Designing a nanobody against a Cytophagales response regulatory domain

The target is a response regulatory domain-containing protein from Cytophagales: MSSKILIVEDDVVFCKLLTRFLSKNNFEVMDAQNGKDALELMDLNNFGQAILDYRLPDMNGVEILKKLKFKNPETKVLLITRFGDEEVAAEAKSAGADAFIAKPIDPDDLLKIIKSM

The starting binder is a nanobody: QVQLQESGGGLVQAGGSLRLSCAASERSISDYTVGWYRQAPGKEREFVATILSSGRTNYADSVKGRFTISRDNAKNTVYLQMNSLKPEDTAVYYCAADDFLDLDFIIYWGQGTQVTVSS

Backbone model:
Amino acid sequence: MSSKILIVEDDVVFCKLLTRFLSKNNFEVMDAQNGKDALELMDLNNFGQAILDYRLPDMNGVEILKKLKFKNPETKVLLITRFGDEEVAAEAKSAGADAFIAKPIDPDDLLKIIKSM
Amino acid sequence: QVQLQESGGGLVQAGGSLRLSCAASERSISDYTVGWYRQAPGKEREFVATILSSGRTNYADSVKGRFTISRDNAKNTVYLQMNSLKPEDTAVYYCAADDFLDLDFIIYWGQGTQVTVSS
């Protein structure tokens, strides 16, 4: 089974920190800083999990979530949100998101979620 | 706009095989992710398989090893080869397509074709 994770986060420094952290925890990780690049990676790769920021420069993370679930509903998706944005969380849950985490992200909490999804 | 038409359904005995076709018209689907979904009576529509424009495929666990999705871009058609059919595979099978690299998520659905597997 693939343990490959896609990270979509427009903050390059934060994105690379997450990538390094998960790689040290024995996950194969690919990352993208916008929706267009994420969709290209998704077309070329099968991911078992994805970590998506809601706010991206070219699209929102819920649109990526919908494409991932259409491609394979078994892909587990964690959505990164901003503080208490209940409307985004409801939209993402309706679209099939499996988990949520709010910024600022605690790496240990992130790892627990990724392992339990 | 893409229009999808499924064909190839029918009645088959358990253990048998069928090949479904999803023919697209009005636009090429060579750059689309195309999938098969099915709906049994009284149940929700469920994922069966997808094929990406890259040729990569995904399958539901219940059909892995028995079903094969493939694409013939020259015919603008996607196929689902269904082997070792079981009564549990009885459903209406729908073709669906999304222009995967488009930033908007818009699914085009076919009309469906009935597959009935008798014991």

Residues are numbered sequentially along each chain, not by an antibody scheme. The target site is largely helical, with Leu39, Asp43 and Leu44 in one stretch and Glu63, Lys66, Lys67, Phe70 and Lys71 in another. The binder meets it mainly through its CDR2 and CDR3 loops. All structures and effects on binding here are computed, so treat them as plausible estimates rather than measurements.

1. The first round tries S54D/T57S/D98K. Binder Ser54 hydrogen-bonds to the backbone of target Asp43, Thr57 grazes target Asn46, and Asp98 forms a salt bridge with target Lys67. The variant's predicted affinity for the target decreases sharply. No reliable pose emerges, perhaps because Lys98 would face another positive charge and Asp54 another negative one.

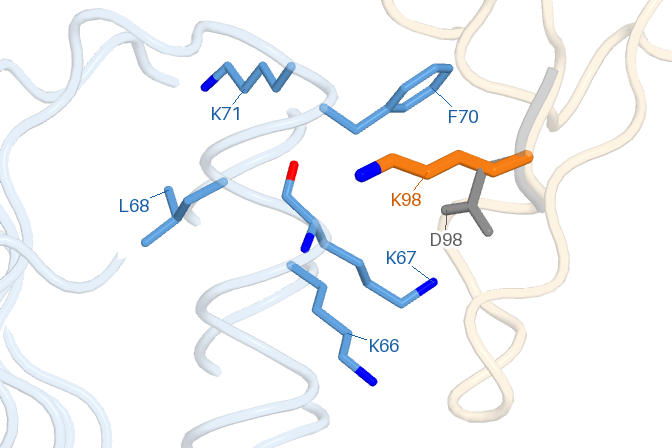
D98K overlaid on the earlier pose near target Lys67 and Phe70, with the old side chain gray, the new one orange and target residues blue. These views use one predicted model apiece and draw its polar contacts as dashes; the text counts only contacts that most of the models share.

2. S54Y/A96L changes binder Ser54, beside target Asp43, and Ala96, which rests on target Phe70. In this variant, modelled recognition of the target is far poorer. The binder cannot be placed with confidence, and one or both larger side chains may simply lack room.

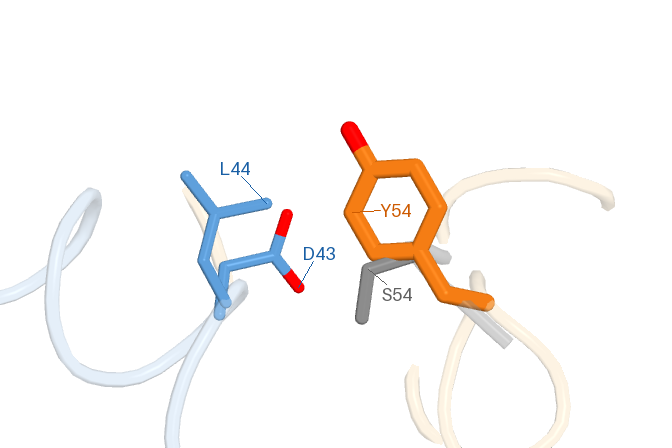
S54Y with target Asp43 and Leu44.

3. L52D/D102K replaces binder Leu52, which touches target Asp43 and Lys71, and Asp102, whose backbone bonds to target Lys67. Compared with the starting design, the pair produces tighter predicted binding and is carried forward. Asp52 forms a salt bridge with target Lys71, while Lys102 keeps the backbone bond. The bridge may help, but so may the charge reversal at 102.

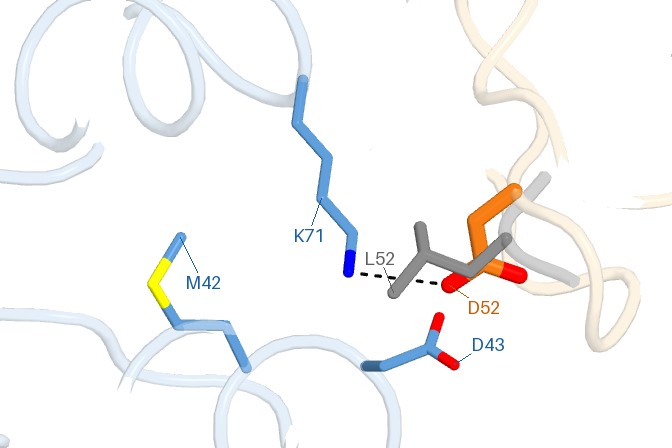
L52D with target Met42, Asp43 and Lys71.

4. D52N/D98F exchanges the binder aspartates that pair with target Lys71 and Lys67. According to the structural model, this greatly decreases binding, and no dependable pose remains. Neither new side chain can form a salt bridge, so lost attraction to the lysines is a plausible cause, as is the bulk of Phe98.

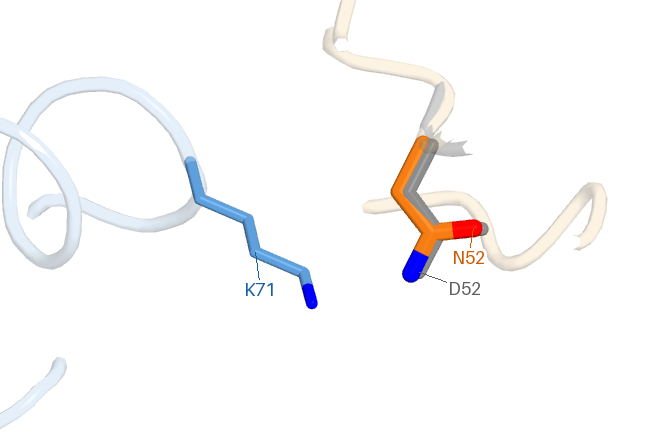
D52N overlaid on the earlier pose beside target Lys71.

5. G35S/F100L alters binder Gly35, at the edge of target Phe70, and Phe100, which lies against target Leu39, Met42, Asp43 and Lys67. The pair is predicted to be very detrimental to binding. The binder adopts a different pose, with Leu100 on target Leu17, Arg20 and Phe21. A side chain at 35 might crowd the original site, though the mutations' effects cannot be separated.

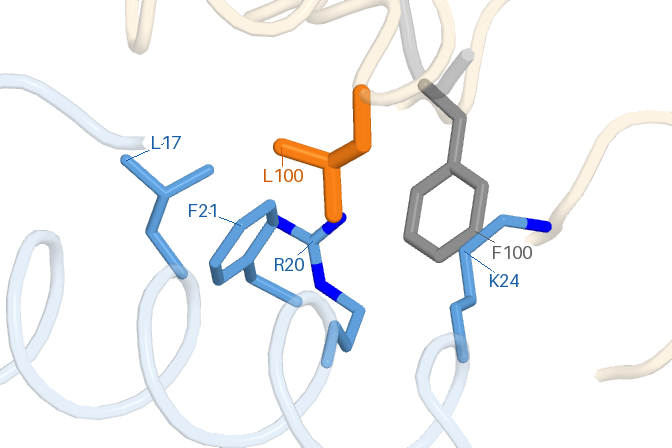
F100L near target Leu17, Arg20 and Phe21, with the old binder overlaid on the new pose.

6. A97G/L103G involves binder Ala97, which only brushes target Phe70, and Leu103, which sits against target Lys36, Asp58 and Met59. The complex is likely looser than with the best design so far. Gly103 makes only glancing contact, suggesting that leucine's nonpolar surface matters. The glycines may also make CDR3 more flexible and costlier to order.

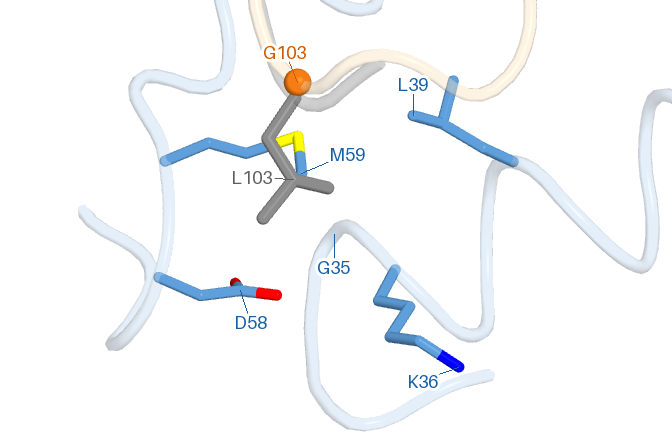
L103G with target Lys36, Asp58 and Met59.

7. R56L/D98P/F100W changes binder Arg56, on target Leu44; Asp98, paired with target Lys67; and Phe100, beside target Leu39. The variant's computed affinity decreases. Leu56 touches target Leu44 and Asn45, and Trp100 hydrogen-bonds to the backbone of target Leu39. However, target Lys67 loses both its salt bridge and its bond to the backbone of binder Asp99, which may outweigh those gains.

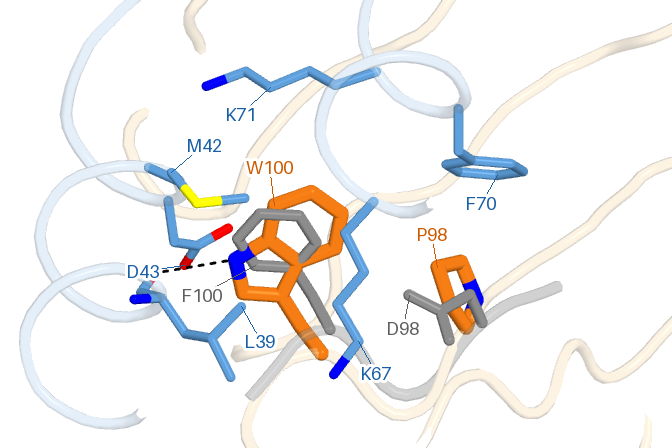
F100W and D98P with target Leu39, Lys67 and Phe70.

8. T33L/A96M enlarges binder Thr33 and Ala96, both in contact with target Phe70. In this variant, predicted recognition is much poorer. There is no trustworthy pose to inspect, but the space around the ring probably cannot hold both longer side chains.

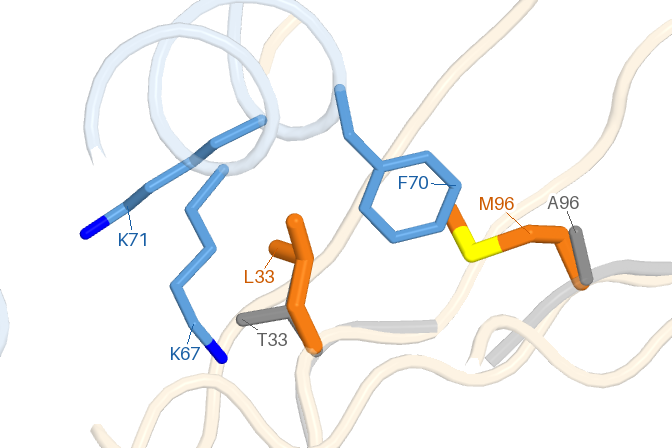
T33L and A96M overlaid on the earlier pose near target Phe70 and Lys71.

9. D98P/F100I/F105D replaces binder Asp98, Phe100 and Phe105, which all contact target Lys67, with Phe105 also covering target Lys66 and Phe70. Compared with the best design so far, it produces far looser modelled binding. No convincing pose is found. Since Pro98 allows one in round 7, the other mutations probably add to the damage.

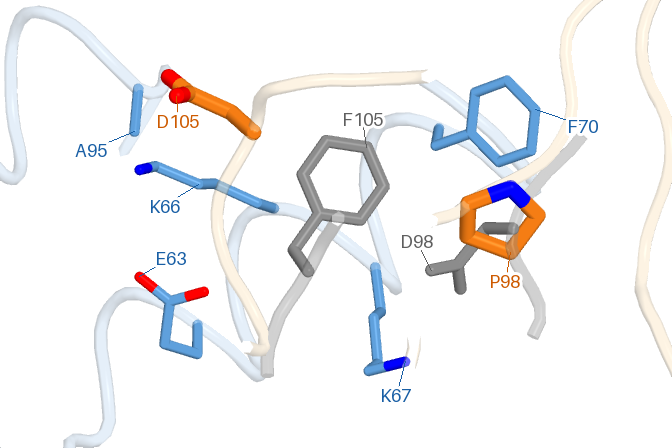
F105D and D98P overlaid on the earlier pose near target Lys66, Lys67 and Phe70.

10. R56I/D104E changes binder Arg56, which bonds to the backbone of target Asp43 and lies near target Lys71, and Asp104, whose backbone bonds to target Lys67. According to the structural model, the pair increases binding, and both mutations are kept. Ile56 rests on target Leu44 and Asn45, Glu104 retains the backbone bond, and binder Ser54 and Asn58 gain hydrogen bonds to target Asp43 and Asn46, respectively. Relief of the repulsion between arginine and lysine may contribute.

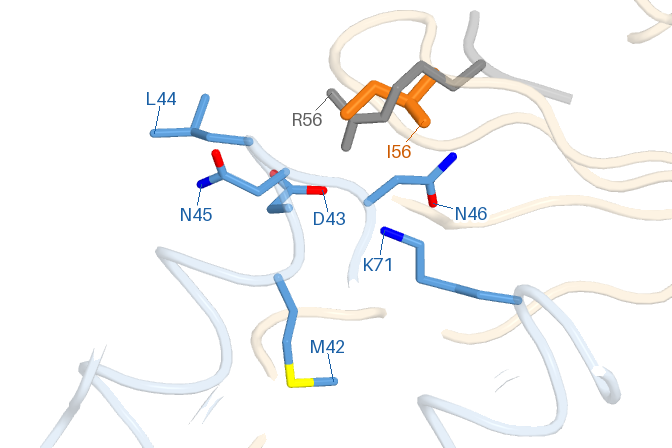
R56I with target Leu44, Asn45 and Lys71.

11. N58Y/L103I replaces binder Asn58, which hydrogen-bonds to target Asn46, Asn72 and the Lys71 backbone, and Leu103, on target Lys36, Asp58 and Met59. Applied to this binder, it is predicted to be detrimental. Tyr58 touches the same neighbors without hydrogen bonding, and Ile103, branched nearer its backbone, keeps only target Met59. Either loss could explain the result.

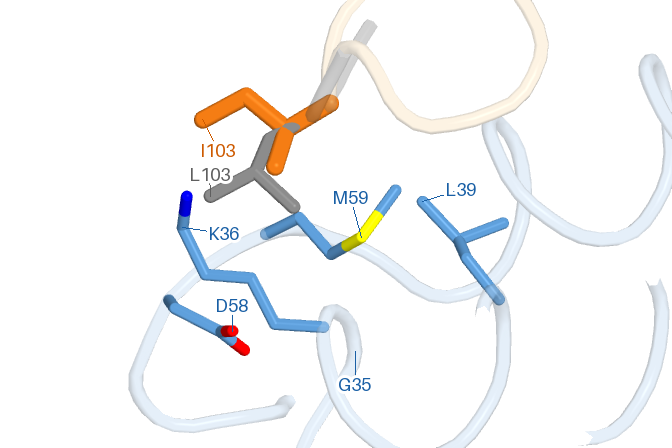
L103I with target Lys36, Asp58 and Met59.

12. N58Y/D99N/L103I repeats those mutations and also changes binder Asp99, whose backbone bonds to target Lys67. The complex is likely looser than with the best design so far. Asn99 preserves that bond, but the losses at 58 and 103 recur, and removing the charge at 99 apparently cannot offset them.

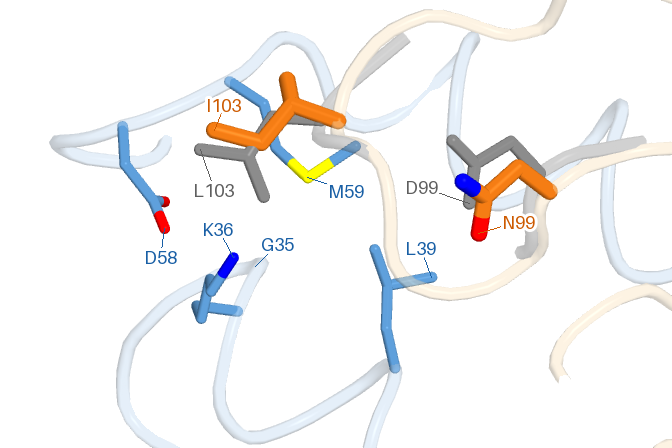
L103I and D99N with target Lys36, Leu39 and Met59.

13. T33V/F105D alters binder Thr33 and Phe105, both against target Phe70. The variant's predicted affinity decreases. Val33 still touches the ring, whereas Asp105 forms a salt bridge with target Lys66 but gives up the aromatic packing and the backbone bond to target Glu63. An ion pair seems a poor exchange for that broad contact.

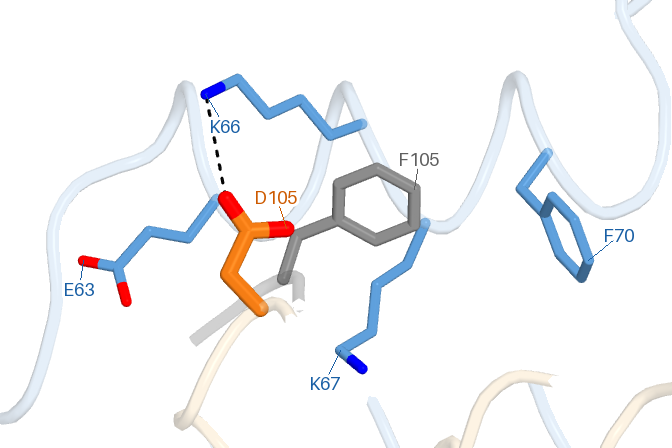
F105D with target Glu63, Lys66, Lys67 and Phe70.

14. T50L/F105Y changes binder Thr50, hydrogen-bonded to the backbone of target Lys71, and Phe105, which spans target Glu63 to Phe70. Modelled recognition is far poorer in this variant. Leu50 touches target Phe70 and Lys71 but has no hydroxyl to bond with, and Tyr105 retains only target Lys66 and Lys67. Binder Ser53 and Ser54 also lose their bonds to target Asp43, suggesting that added bulk disturbs the wider fit.

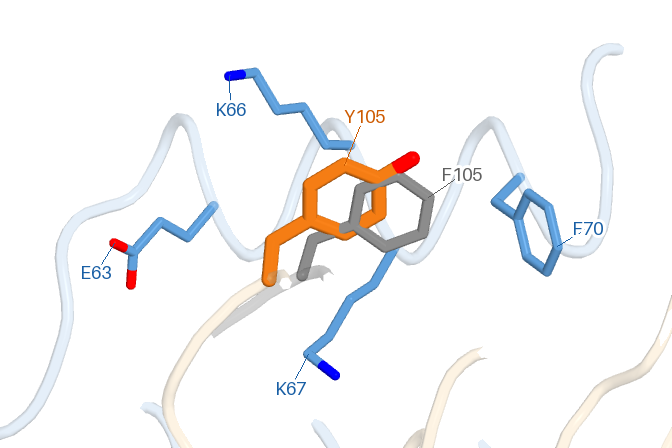
F105Y with target Glu63, Lys66, Lys67 and Phe70.

15. I56S/D98G shortens binder Ile56, on target Leu44 and Asn45, and Asp98, the partner of target Lys67. Compared with the best design so far, it produces much looser predicted binding. The pose becomes uncertain, plausibly because nonpolar contact and a salt bridge are removed together.

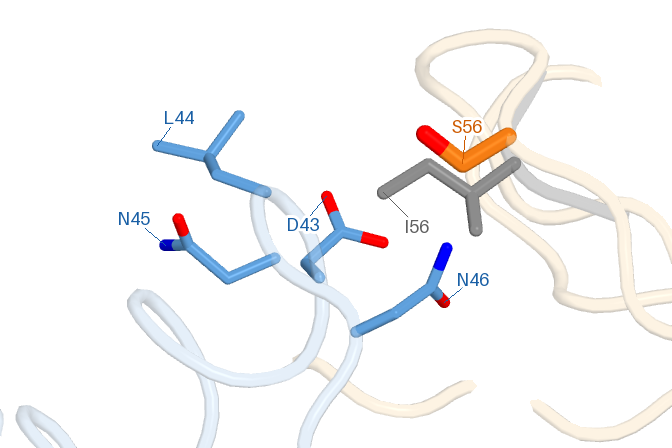
I56S with target Leu44, Asn45 and Asn46.

16. D52L/S53T/F100S changes binder Asp52, paired with target Lys71 but close to target Asp43; Ser53, hydrogen-bonded to that same Asp43; and Phe100, whose ring lies against it. According to the structural model, the combination increases binding, and it is carried forward. Thr53 and Ser100 both hydrogen-bond to target Asp43, while target Lys71 touches Leu52 and gains a bond from binder Thr33. Giving the target's carboxylate hydroxyl partners and removing a nearby negative charge may more than repay the lost salt bridge and ring contacts.

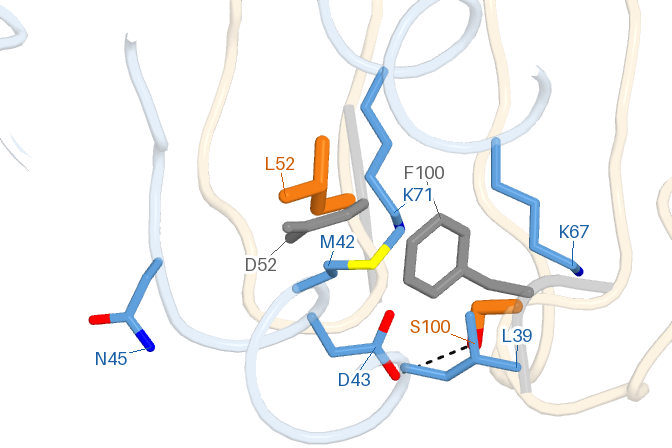
F100S and D52L with target Asp43, Lys67 and Lys71.

17. G35D/S100H replaces binder Gly35, which skims target Phe70, and Ser100, bonded to target Asp43. The pair is predicted to be highly detrimental to binding, with no credible pose. An aspartate may be crowded and poorly hydrated beside the ring, and histidine may not reproduce serine's bond.

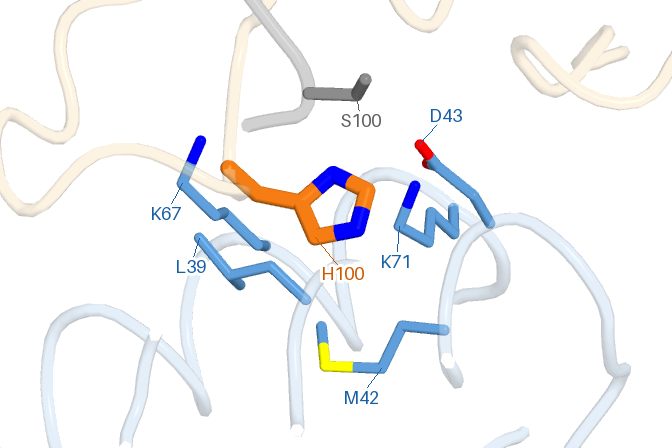
S100H overlaid on the earlier pose near target Asp43 and Lys67.

18. S100L/F105H alters binder Ser100, a partner of target Asp43, and Phe105, on target Lys66, Lys67 and Phe70. The modelled complex is likely looser than with the best design so far. Leu100 touches target Asp43 without bonding to it, while His105 keeps phenylalanine's contacts. The missing hydroxyl or the more polar ring could be responsible.

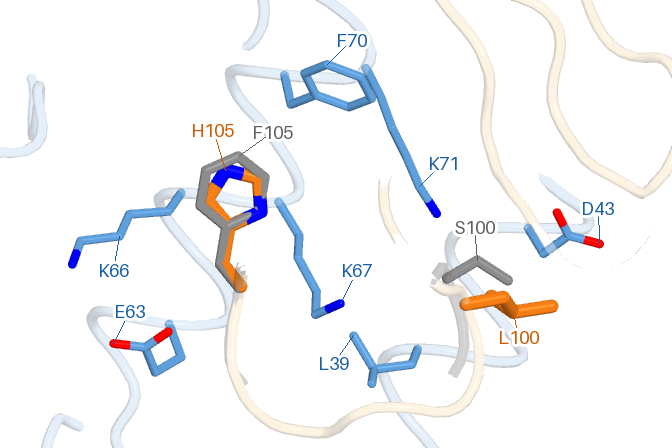
F105H and S100L with target Asp43, Lys66, Lys67 and Phe70.

19. I56H/N58Y changes binder Ile56, against target Leu44 and Asn45, and Asn58, bonded to target Asn46, Lys71 and Asn72. The variant's predicted affinity decreases steeply, and its placement is unreliable. Tyr58 permits a pose in rounds 11 and 12, so a second ring nearby at 56 may add crowding.

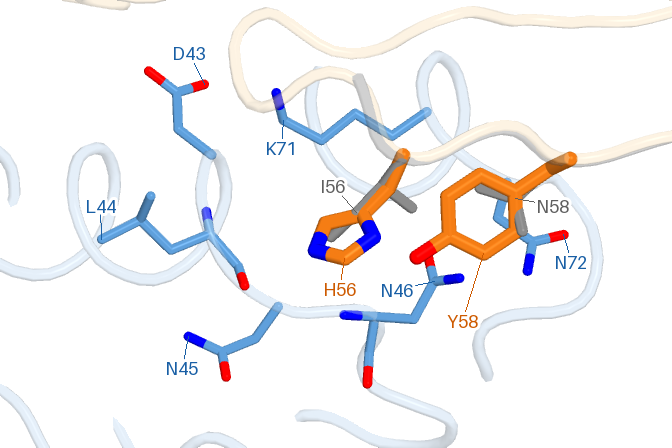
N58Y and I56H overlaid on the earlier pose near target Leu44, Asn46 and Asn72.

The best design overall comes from round 16. It carries S53T/R56I/F100S/D102K/D104E, with position 52 back to leucine, and is predicted to bind far better than the start, through a confidently modelled interface.

Its sequence is: QVQLQESGGGLVQAGGSLRLSCAASERSISDYTVGWYRQAPGKEREFVATILTSGITNYADSVKGRFTISRDNAKNTVYLQMNSLKPEDTAVYYCAADDSLKLEFIIYWGQGTQVTVSS

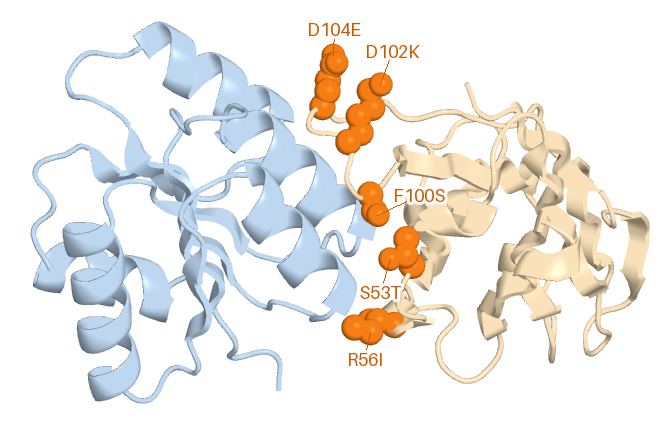
The final complex, with the target pale blue, the binder pale orange and side chains that differ from the start as orange spheres.

What does this target want from a binder? Because the mutations come in groups, each preference is an inference. In CDR3, the predictions favor aspartate at 98 to pair with target Lys67, phenylalanine at 105 across target Lys66, Lys67 and Phe70, and leucine at 103 against target Lys36, Asp58 and Met59. Binder positions 99 and 102 hold target Lys67 through their backbones, and 102 accepts either charge.

Around target Asp43, the predictions favor small hydroxyl side chains at binder positions 53, 54 and 100. They also favor nonpolar Ile56 against target Leu44, and hydrogen-bonding Thr50 and Asn58 along the backbone of target Lys71. Binder position 52 can be leucine or aspartate.

The predictions argue against enlarging binder Thr33, Gly35 or Ala96 near target Phe70, removing the negative charge at 98, making 105 more polar, and trading the hydrogen bonds at 50, 58 or 100 for bulk.